The target is a DUF1801 domain-containing protein from a Flavobacteriales bacterium.

Target sequence: MVINNKSSVNRISKKIAFEFVLEALISLDPIVKPMFGCHAIYVEEKIIFMLRNRESEPYDNGVWLATSPQYHTSLERELPSMRSIKLFGGGKTKWQNIPMEADDFEESVFKACEMVLNRDI

Starting minibinder sequence: SEEIKKILSDPELKKKAEEMVKDHLKFLKSIFPGEDENEESKKKLIKRLKISEEDFDSFKNEKNPEKVLNIFEKVFKEELELILQ

In silico complex, binder last:
Amino acid sequence: MVINNKSSVNRISKKIAFEFVLEALISLDPIVKPMFGCHAIYVEEKIIFMLRNRESEPYDNGVWLATSPQYHTSLERELPSMRSIKLFGGGKTKWQNIPMEADDFEESVFKACEMVLNRDI
Amino acid sequence: SEEIKKILSDPELKKKAEEMVKDHLKFLKSIFPGEDENEESKKKLIKRLKISEEDFDSFKNEKNPEKVLNIFEKVFKEELELILQ
Repeated sequence: MVINNKSSVNRISKKIAFEFVLEALISLDPIVKPMFGCHAIYVEEKIIFMLRNRESEPYDNGVWLATSPQYHTSLERELPSMRSIKLFGGGKTKWQNIPMEADDFEESVFKACEMVLNRDI
Repeated sequence: SEEIKKILSDPELKKKAEEMVKDHLKFLKSIFPGEDENEESKKKLIKRLKISEEDFDSFKNEKNPEKVLNIFEKVFKEELELILQ
């Protein structure tokens, strides 16, 4: 069963954008599923990230994180390049993007992964 | 479609398709937590998905698997095709 799930993930995930995210979260045994033209990352059956790198709407390419209003201010402080997603109308939804084009993209994504590992988000 | 009938006739494919639909519905719901919240954002998303507002609302509420998959195919054809690989 576990082997079948890993085999299915490998077939689906041959072109997972930002594979370093999976390595950063490996101790949490993340599950990857195709979703919304992206790859959704689950930890303990909770969706935490969406990995997006598509030709259409490239402004929204990056790592999307599920946030809540109570953490938005502290997350903006810790992740200064985090921004709204234009596909969702550009407002403050639960989903915010660490953009692929940011100068601090990899550093910001590693910080977000650390926050997941520490259960801060 | 012939693809949807194939999925519905195979218990393993049907199970995978139902799980994929549930995952997408949960994700869409997480974007718009209340019906009146972010109405402008909802309309922009529906426009980019190129479906009617009626089809979008039916997708969220429909219980008939064939009808759900017909709508899902209009919007998420690429994801649905992964079921058949």

All structures and binding outcomes here were predicted from computed models, not measured.

## Mutant 1: positions 27, 30 and 76

The binder's Phe27→Tyr/Ser30→Asp/Phe76→Gly mutant seemed, by prediction, to bind far less strongly than the current lead, the starting design. Phe27, in helix 2, had nestled among the target's Met35, Phe36, Met50, Trp64, Phe88 and Trp95. Tyrosine lost the last three as the pose shifted. Asp30 traded serine's hydrogen bond to target Trp95 for one to Tyr42, and Gly76 gave up a loop contact with target Phe36. Lost hydrophobic contact is a plausible cause, though no edit was isolated.

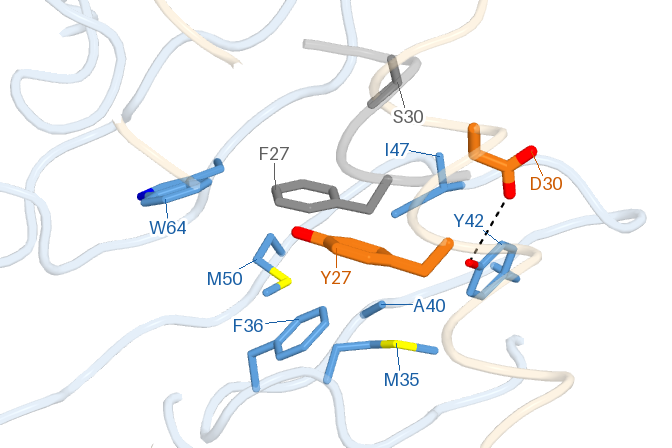
Phe27→Tyr/Ser30→Asp near target Met35, Phe36 and Tyr42, with old side chains gray, new ones orange and target residues blue. Dashes in these pictures mark polar contacts in a single prediction; only those that persist from model to model count as bonds in the text.

## Mutant 2: positions 23, 31 and 85

With Asp23→Glu/Ile31→Phe/Gln85→Asn, predicted affinity sank far below the current lead's. In helix 2, Asp23 had formed a salt bridge with target Lys33 and Ile31 had leaned against target Phe88, while Gln85 had no lasting partner. The mutant could not be placed reliably, so its contacts offered no explanation.

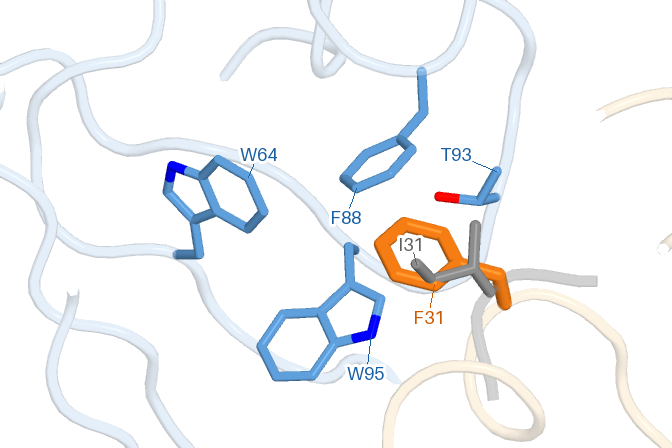
Ile31→Phe beside target Trp64, Phe88, Thr93 and Trp95.

## Mutant 3: positions 41, 78 and 82

The binder carrying Ser41→Lys/Glu78→Phe/Leu82→Ala underperformed the current lead in modelled binding. Lys41, in helix 3, lost serine's hydrogen bond to the backbone of target Phe88. In helix 6, Phe78 exchanged a salt bridge with target Arg54 for contact with Lys14, Pro34, Gly37 and His39, while the small Ala82 only grazed target Pro34, which leucine had covered. The new ring apparently did not repay the combined losses.

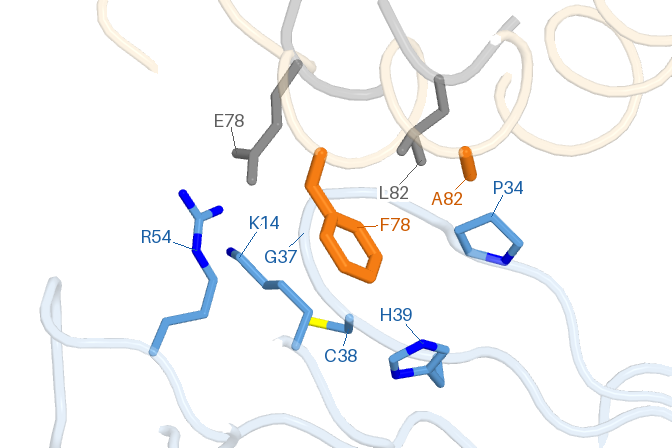
Glu78→Phe/Leu82→Ala near target Lys14, Pro34, His39 and Arg54.

## Mutant 4: position 24

The His24→Lys mutant was predicted to bind far less strongly than the current lead. His24, in helix 2, had rested on target Met35 and hydrogen-bonded to the backbone of Phe36. Lysine touched both but bonded to the backbone of target Pro34 instead, and binder Phe27 lost target Trp64 and Phe88. A flexible, charged chain may suit this hydrophobic edge less well than a compact ring.

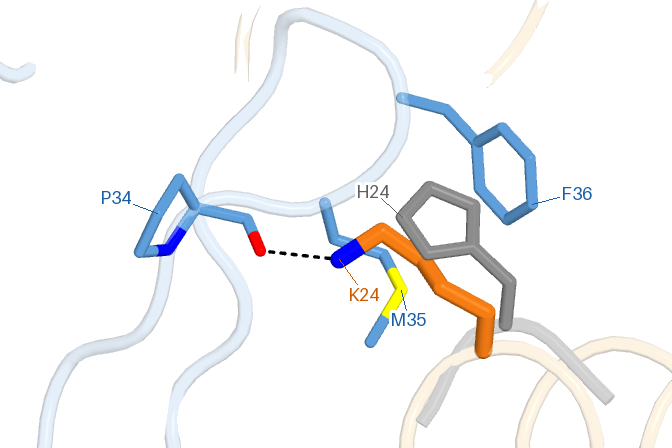
His24→Lys beside target Pro34, Met35 and Phe36.

## Mutant 5: positions 27, 76 and 79

Computed affinity fell far below the current lead's with Phe27→His/Phe76→Tyr/Glu79→Arg, and no dependable pose emerged. The edits made two rings that had touched target Phe36 more polar. They also reversed the charge of Glu79, in helix 6, which had hydrogen-bonded to the backbone of target Phe36 and Gly37. Any of these could have been responsible.

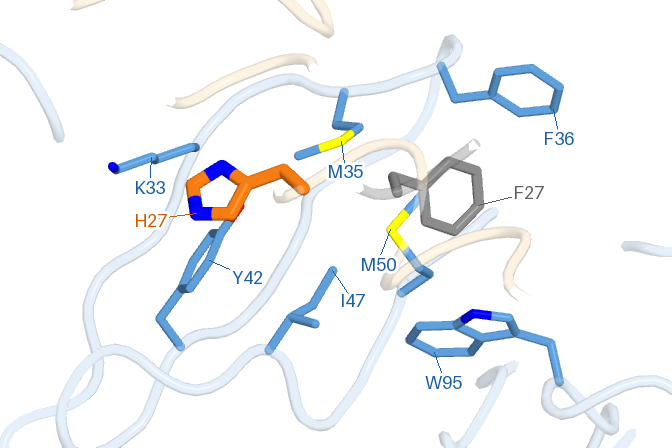
Phe27→His near target Met35, Phe36, Met50 and Trp95, with the mutant laid onto the earlier design's pose.

## Mutant 6: position 50

The binder carrying Lys50→Gly roughly matched the current lead in predicted binding and was not kept. Neither residue at this loop position held on to the target. Elsewhere, binder His24 and Leu28 gained contact with target Phe36, while Ser41's hydrogen bond and Glu78's salt bridge disappeared. Peripheral contacts could evidently change with little net effect.

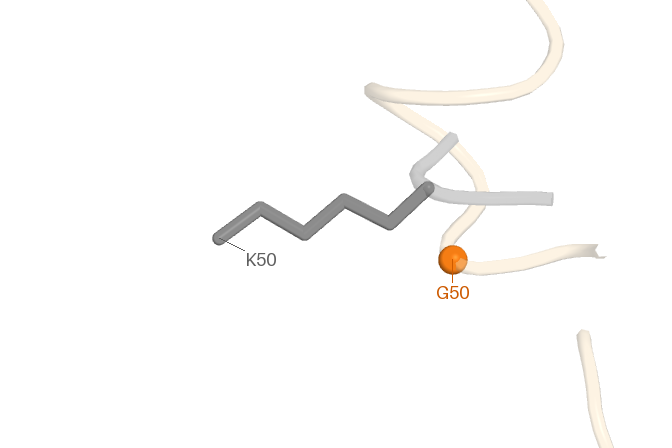
Lys50→Gly, with no target residue near enough to draw.

## Mutant 7: positions 27, 28 and 44

The Phe27→Trp/Leu28→Phe/Lys44→Gly mutant appeared in the prediction to bind far less strongly than the current lead. Phe27 had occupied the target's hydrophobic patch, Leu28 had brushed target Phe36, and Lys44 had lain against target Gly89. The new pose was too uncertain to interpret. Larger neighboring rings might crowd the patch, and glycine might loosen helix 3.

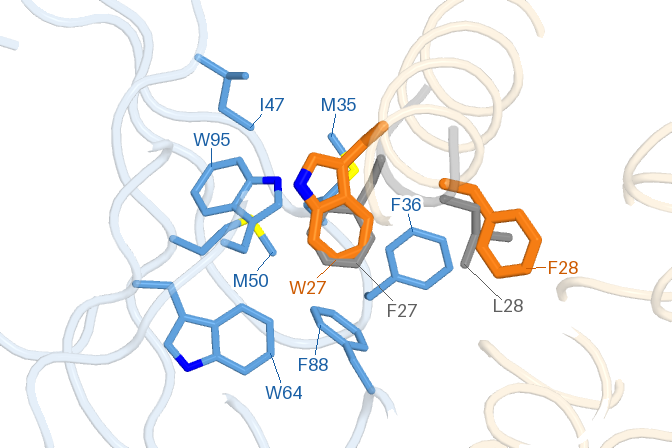
Phe27→Trp/Leu28→Phe near target Met35, Phe36, Trp64 and Trp95.

## Mutant 8: position 79

With Glu79→Asn, expected affinity dropped below the current lead's. Glutamate's hydrogen bonds to the backbone of target Phe36 and Gly37 vanished, and asparagine only skimmed the stretch from Pro34 to Gly37. Exposed backbone NH groups are good partners for a carboxylate, so a shorter, neutral side chain probably served this loop less well.

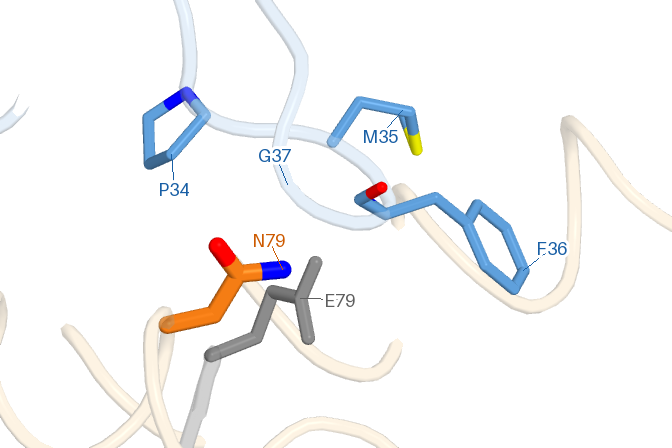
Glu79→Asn beside target Pro34, Met35, Phe36 and Gly37.

## Mutant 9: position 48

The binder carrying Arg48→Asp outperformed the current lead in modelled binding and took its place. Arg48, in helix 3, had formed a salt bridge with target Glu57. Aspartate instead paired with target Arg52 and Arg54, hydrogen-bonded to Ser56 and kept the contact with Leu87, while its backbone also bonded to Arg54.

This corner of the target offered both charges, but its arginines seemed the better partners. The gain came even though binder Glu78 lost its own bridge to target Arg54 and binder His24 lost its hydrogen bond to target Phe36.

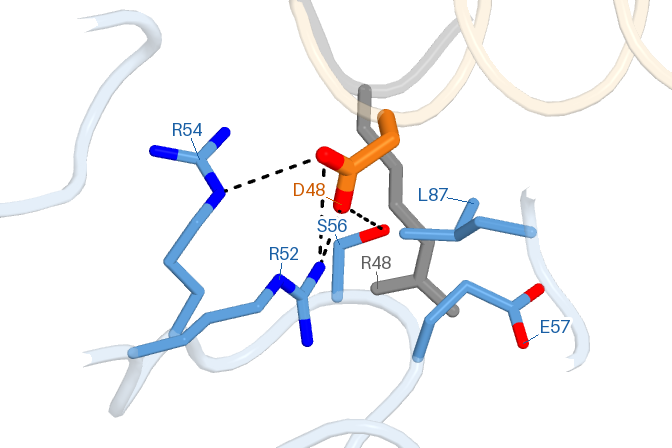
Arg48→Asp among target Arg52, Arg54, Ser56, Glu57 and Leu87, with the old binder laid onto the new pose.

## Mutant 10: position 31

The Ile31→Phe mutant was predicted to bind far less strongly than the current lead, which now carried Asp48. Isoleucine had touched only target Phe88, whereas phenylalanine also reached Trp64, Thr93 and Trp95. The added contacts did not explain the result, though the ring may have fitted awkwardly among the target's aromatics. This edit may also have hurt mutant 2.

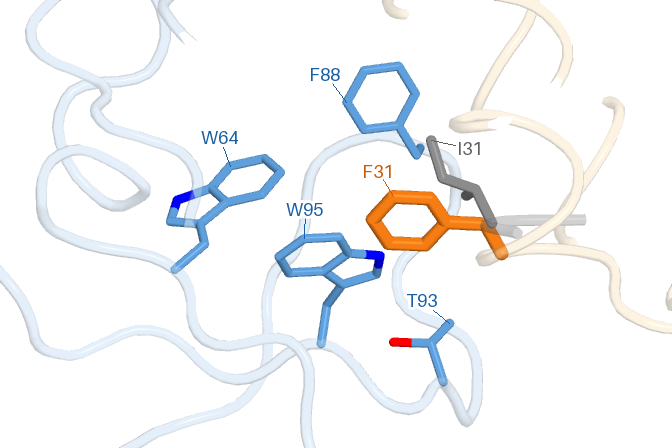
Ile31→Phe among target Trp64, Phe88, Thr93 and Trp95.

## Mutant 11: position 79

Predicted affinity slipped below the current lead's with Glu79→Asp. In the lead, glutamate had lain against target Pro34 and hydrogen-bonded to the backbone of Phe36. Aspartate bonded to the backbone of both Phe36 and Gly37 but lost Pro34. Since asparagine had also fared worse, charge alone seemed insufficient, and glutamate's length probably mattered.

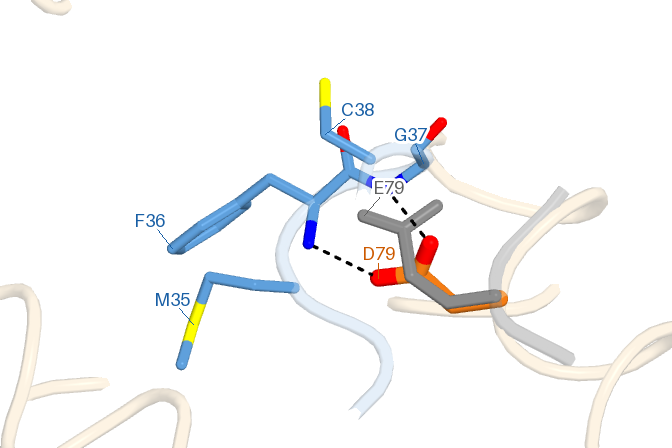
Glu79→Asp near target Met35, Phe36 and Gly37, with the old binder laid onto the new pose.

## Mutant 12: position 23

The binder carrying Asp23→Glu about equalled the current lead in computed binding and was not adopted. Glutamate preserved the salt bridge with target Lys33 and also lay along its side chain. Lysine's flexibility probably let it accommodate either acid, making this edit an unlikely cause of mutant 2's decline.

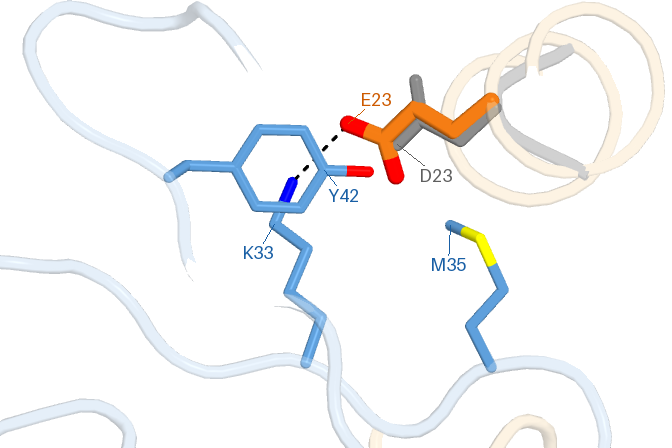
Asp23→Glu near target Lys33, Met35 and Tyr42.

## Mutant 13: position 48

The Asp48→Tyr mutant seemed, in the model, to bind far less strongly than the current lead. Tyrosine still touched target Leu87 and hydrogen-bonded to Arg52, but the salt bridges and the bonds to Arg54 and Ser56 were gone. A bulky, neutral ring apparently could not replace a small carboxylate between the target's arginines.

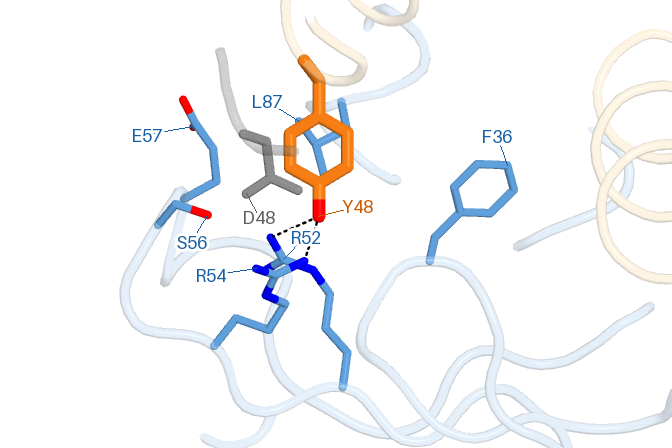
Asp48→Tyr near target Arg52, Arg54, Ser56 and Leu87.

## Mutant 14: positions 38, 44 and 48

With Asn38→Gly/Lys44→Leu/Asp48→Lys, expected affinity sank far below the current lead's. Loop position 38 had no stable target contact before or after, and Leu44 only brushed target Leu87, against which lysine had rested. Lys48 abandoned the target's arginines for Glu57, much like the original Arg48. This fitted a preference for an acid at position 48, although the other edits may have contributed.

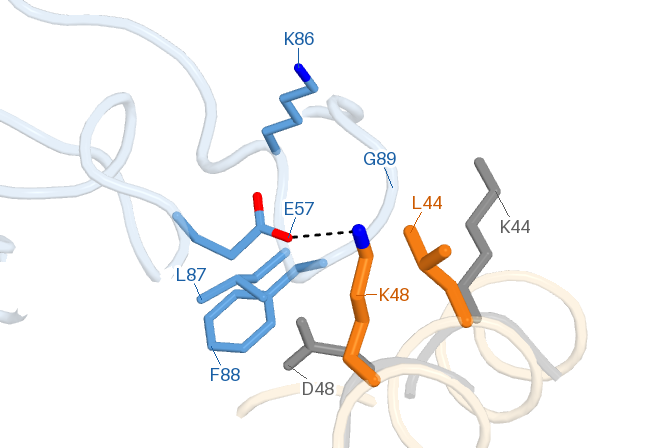
Lys44→Leu/Asp48→Lys near target Glu57, Leu87 and Phe88, with the old binder laid onto the new pose.

## Mutant 15: positions 41, 81 and 82

The binder carrying Ser41→Gln/Glu81→Thr/Leu82→Phe surpassed the current lead in predicted binding and was carried forward. Leu82 had touched target Arg11 and Pro34. Phenylalanine extended that contact to Ile12 and Lys33, and its backbone hydrogen-bonded to Arg11. Gln41 lay against target Phe88 and Gly89, giving up serine's hydrogen bond to Gly89, while position 81 stayed at the fringe of target Ser13.

Elsewhere, binder Met20 gained target Pro34 and binder Phe32 gained target Phe88. A flat ring covering proline and the nonpolar stems of nearby side chains is a plausible source of the gain, but none of the edits was tested alone.

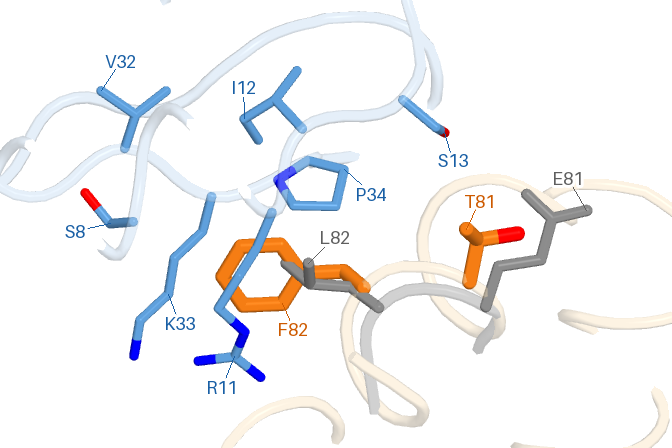
Glu81→Thr/Leu82→Phe near target Arg11, Ile12, Ser13, Lys33 and Pro34.

## Mutant 16: position 45

The Leu45→Ile mutant was predicted to bind about as strongly as the current lead and was set aside. In helix 3, isoleucine made firmer contact with target Phe88 than leucine had, but binder Phe32 lost its contact with that ring. The two changes may have cancelled.

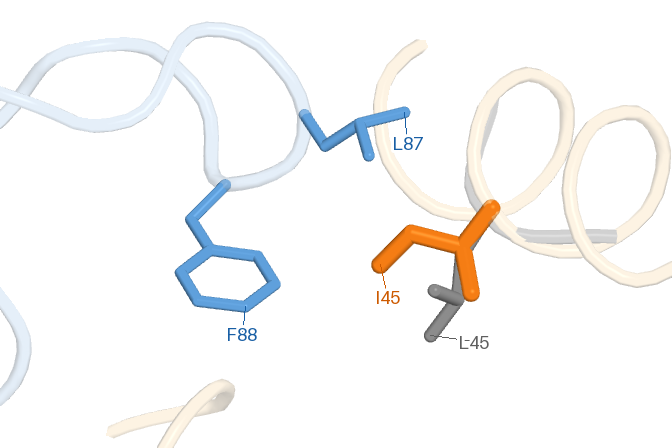
Leu45→Ile beside target Leu87 and Phe88.

## Mutant 17: positions 76, 78 and 82

Modelled affinity fell far below the current lead's with Phe76→Val/Glu78→Phe/Phe82→Tyr. Val76 no longer reached target Phe36, and Phe78 lost glutamate's hydrogen bond to target His39 and its contact with Lys14. Tyr82 took up those partners and kept target Pro34, but left Arg11, Ile12 and Lys33. The losses at Phe36 and the rearrangement around helix 6 could both have contributed.

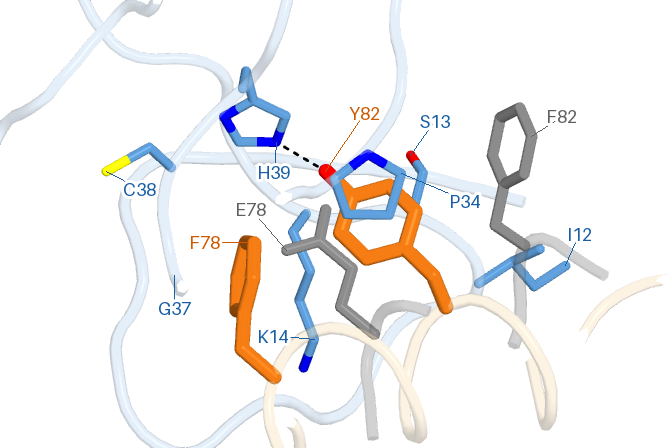
Glu78→Phe/Phe82→Tyr near target Ile12, Lys14, Pro34 and His39.

## Mutant 18: position 71

The binder carrying Ile71→Val matched the current lead in expected binding and was not retained. This helix 5 position had no persistent target contact in either form. Binder Met20 lost target Pro34 with little apparent cost.

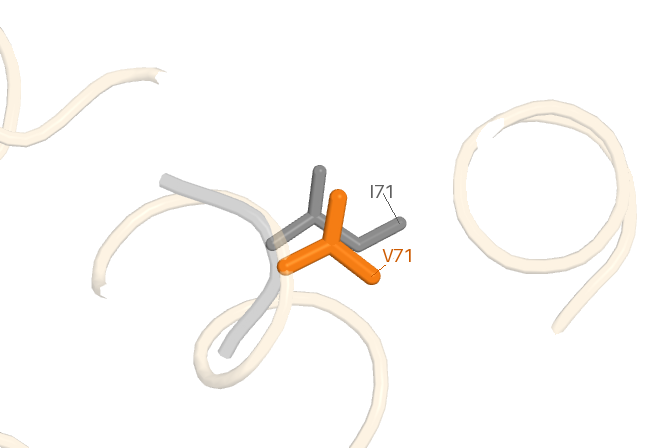
Ile71→Val, with no target residue close enough to show.

## Mutant 19: positions 28, 78 and 82

The Leu28→Gln/Glu78→Thr/Phe82→Tyr mutant was predicted to bind less strongly than the current lead. Gln28 still touched target Phe36, though with a more polar side chain. Thr78 lost target Lys14 and His39, and Tyr82 lost Arg11, Ile12 and Lys33, leaving both with only Pro34. As in mutant 17, positions 78 and 82 changed together, so their effects could not be separated.

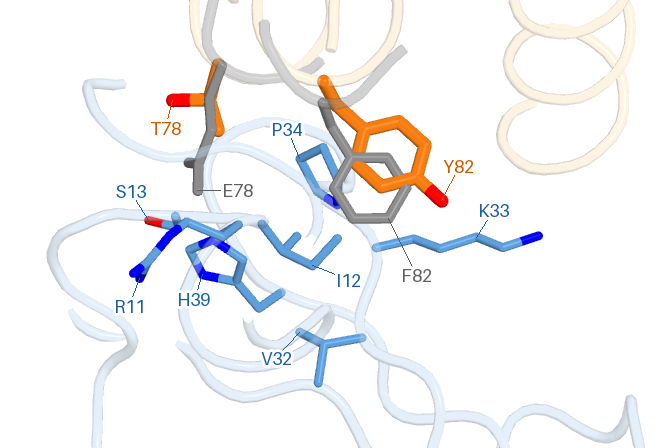
Glu78→Thr/Phe82→Tyr near target Arg11, Lys33, Pro34 and His39.

## The final design and the target's preferences

The best design was mutant 15, which carried Ser41→Gln/Arg48→Asp/Glu81→Thr/Leu82→Phe relative to the start. Its interface was modelled with confidence, and it was predicted to bind far more strongly than the starting binder.

Final sequence: SEEIKKILSDPELKKKAEEMVKDHLKFLKSIFPGEDENEEQKKKLIKDLKISEEDFDSFKNEKNPEKVLNIFEKVFKEELTFILQ

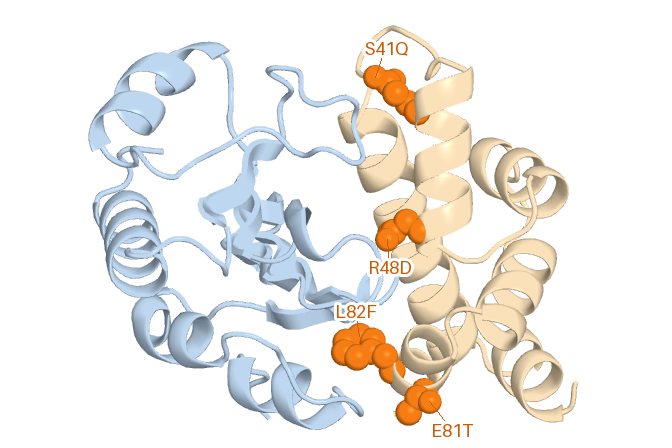
The final complex, with the target pale blue, the binder pale orange and the side chains that differ from the start as orange spheres.

The predictions favored a closely fitted hydrophobic center. Binder Phe27 lay against target Met35, Phe36, Met50 and Trp95, while binder His24, Leu28, Leu49, Phe59 and Phe76 surrounded target Phe36, and binder Ile31 met target Phe88. Lysine at 24 and phenylalanine at 31 were each strongly disfavored on their own. Every mutant that replaced Phe27 or Phe76 also fared far worse, though always with other edits present.

Around that center, the predictions favored well-placed acids on the binder: aspartate at 48 for target Arg52 and Arg54, glutamate at 79 for the backbone of target Phe36, and either acid at 23 for target Lys33. With less certainty, they favored Glu78 beside target His39 and Phe82 over target Arg11, Ile12, Lys33 and Pro34. Binder positions 45, 50 and 71 tolerated the edits tried. The changes to avoid were a positive or bulky side chain at 48, a shorter one at 79, and extra bulk at 31, even where it added contacts.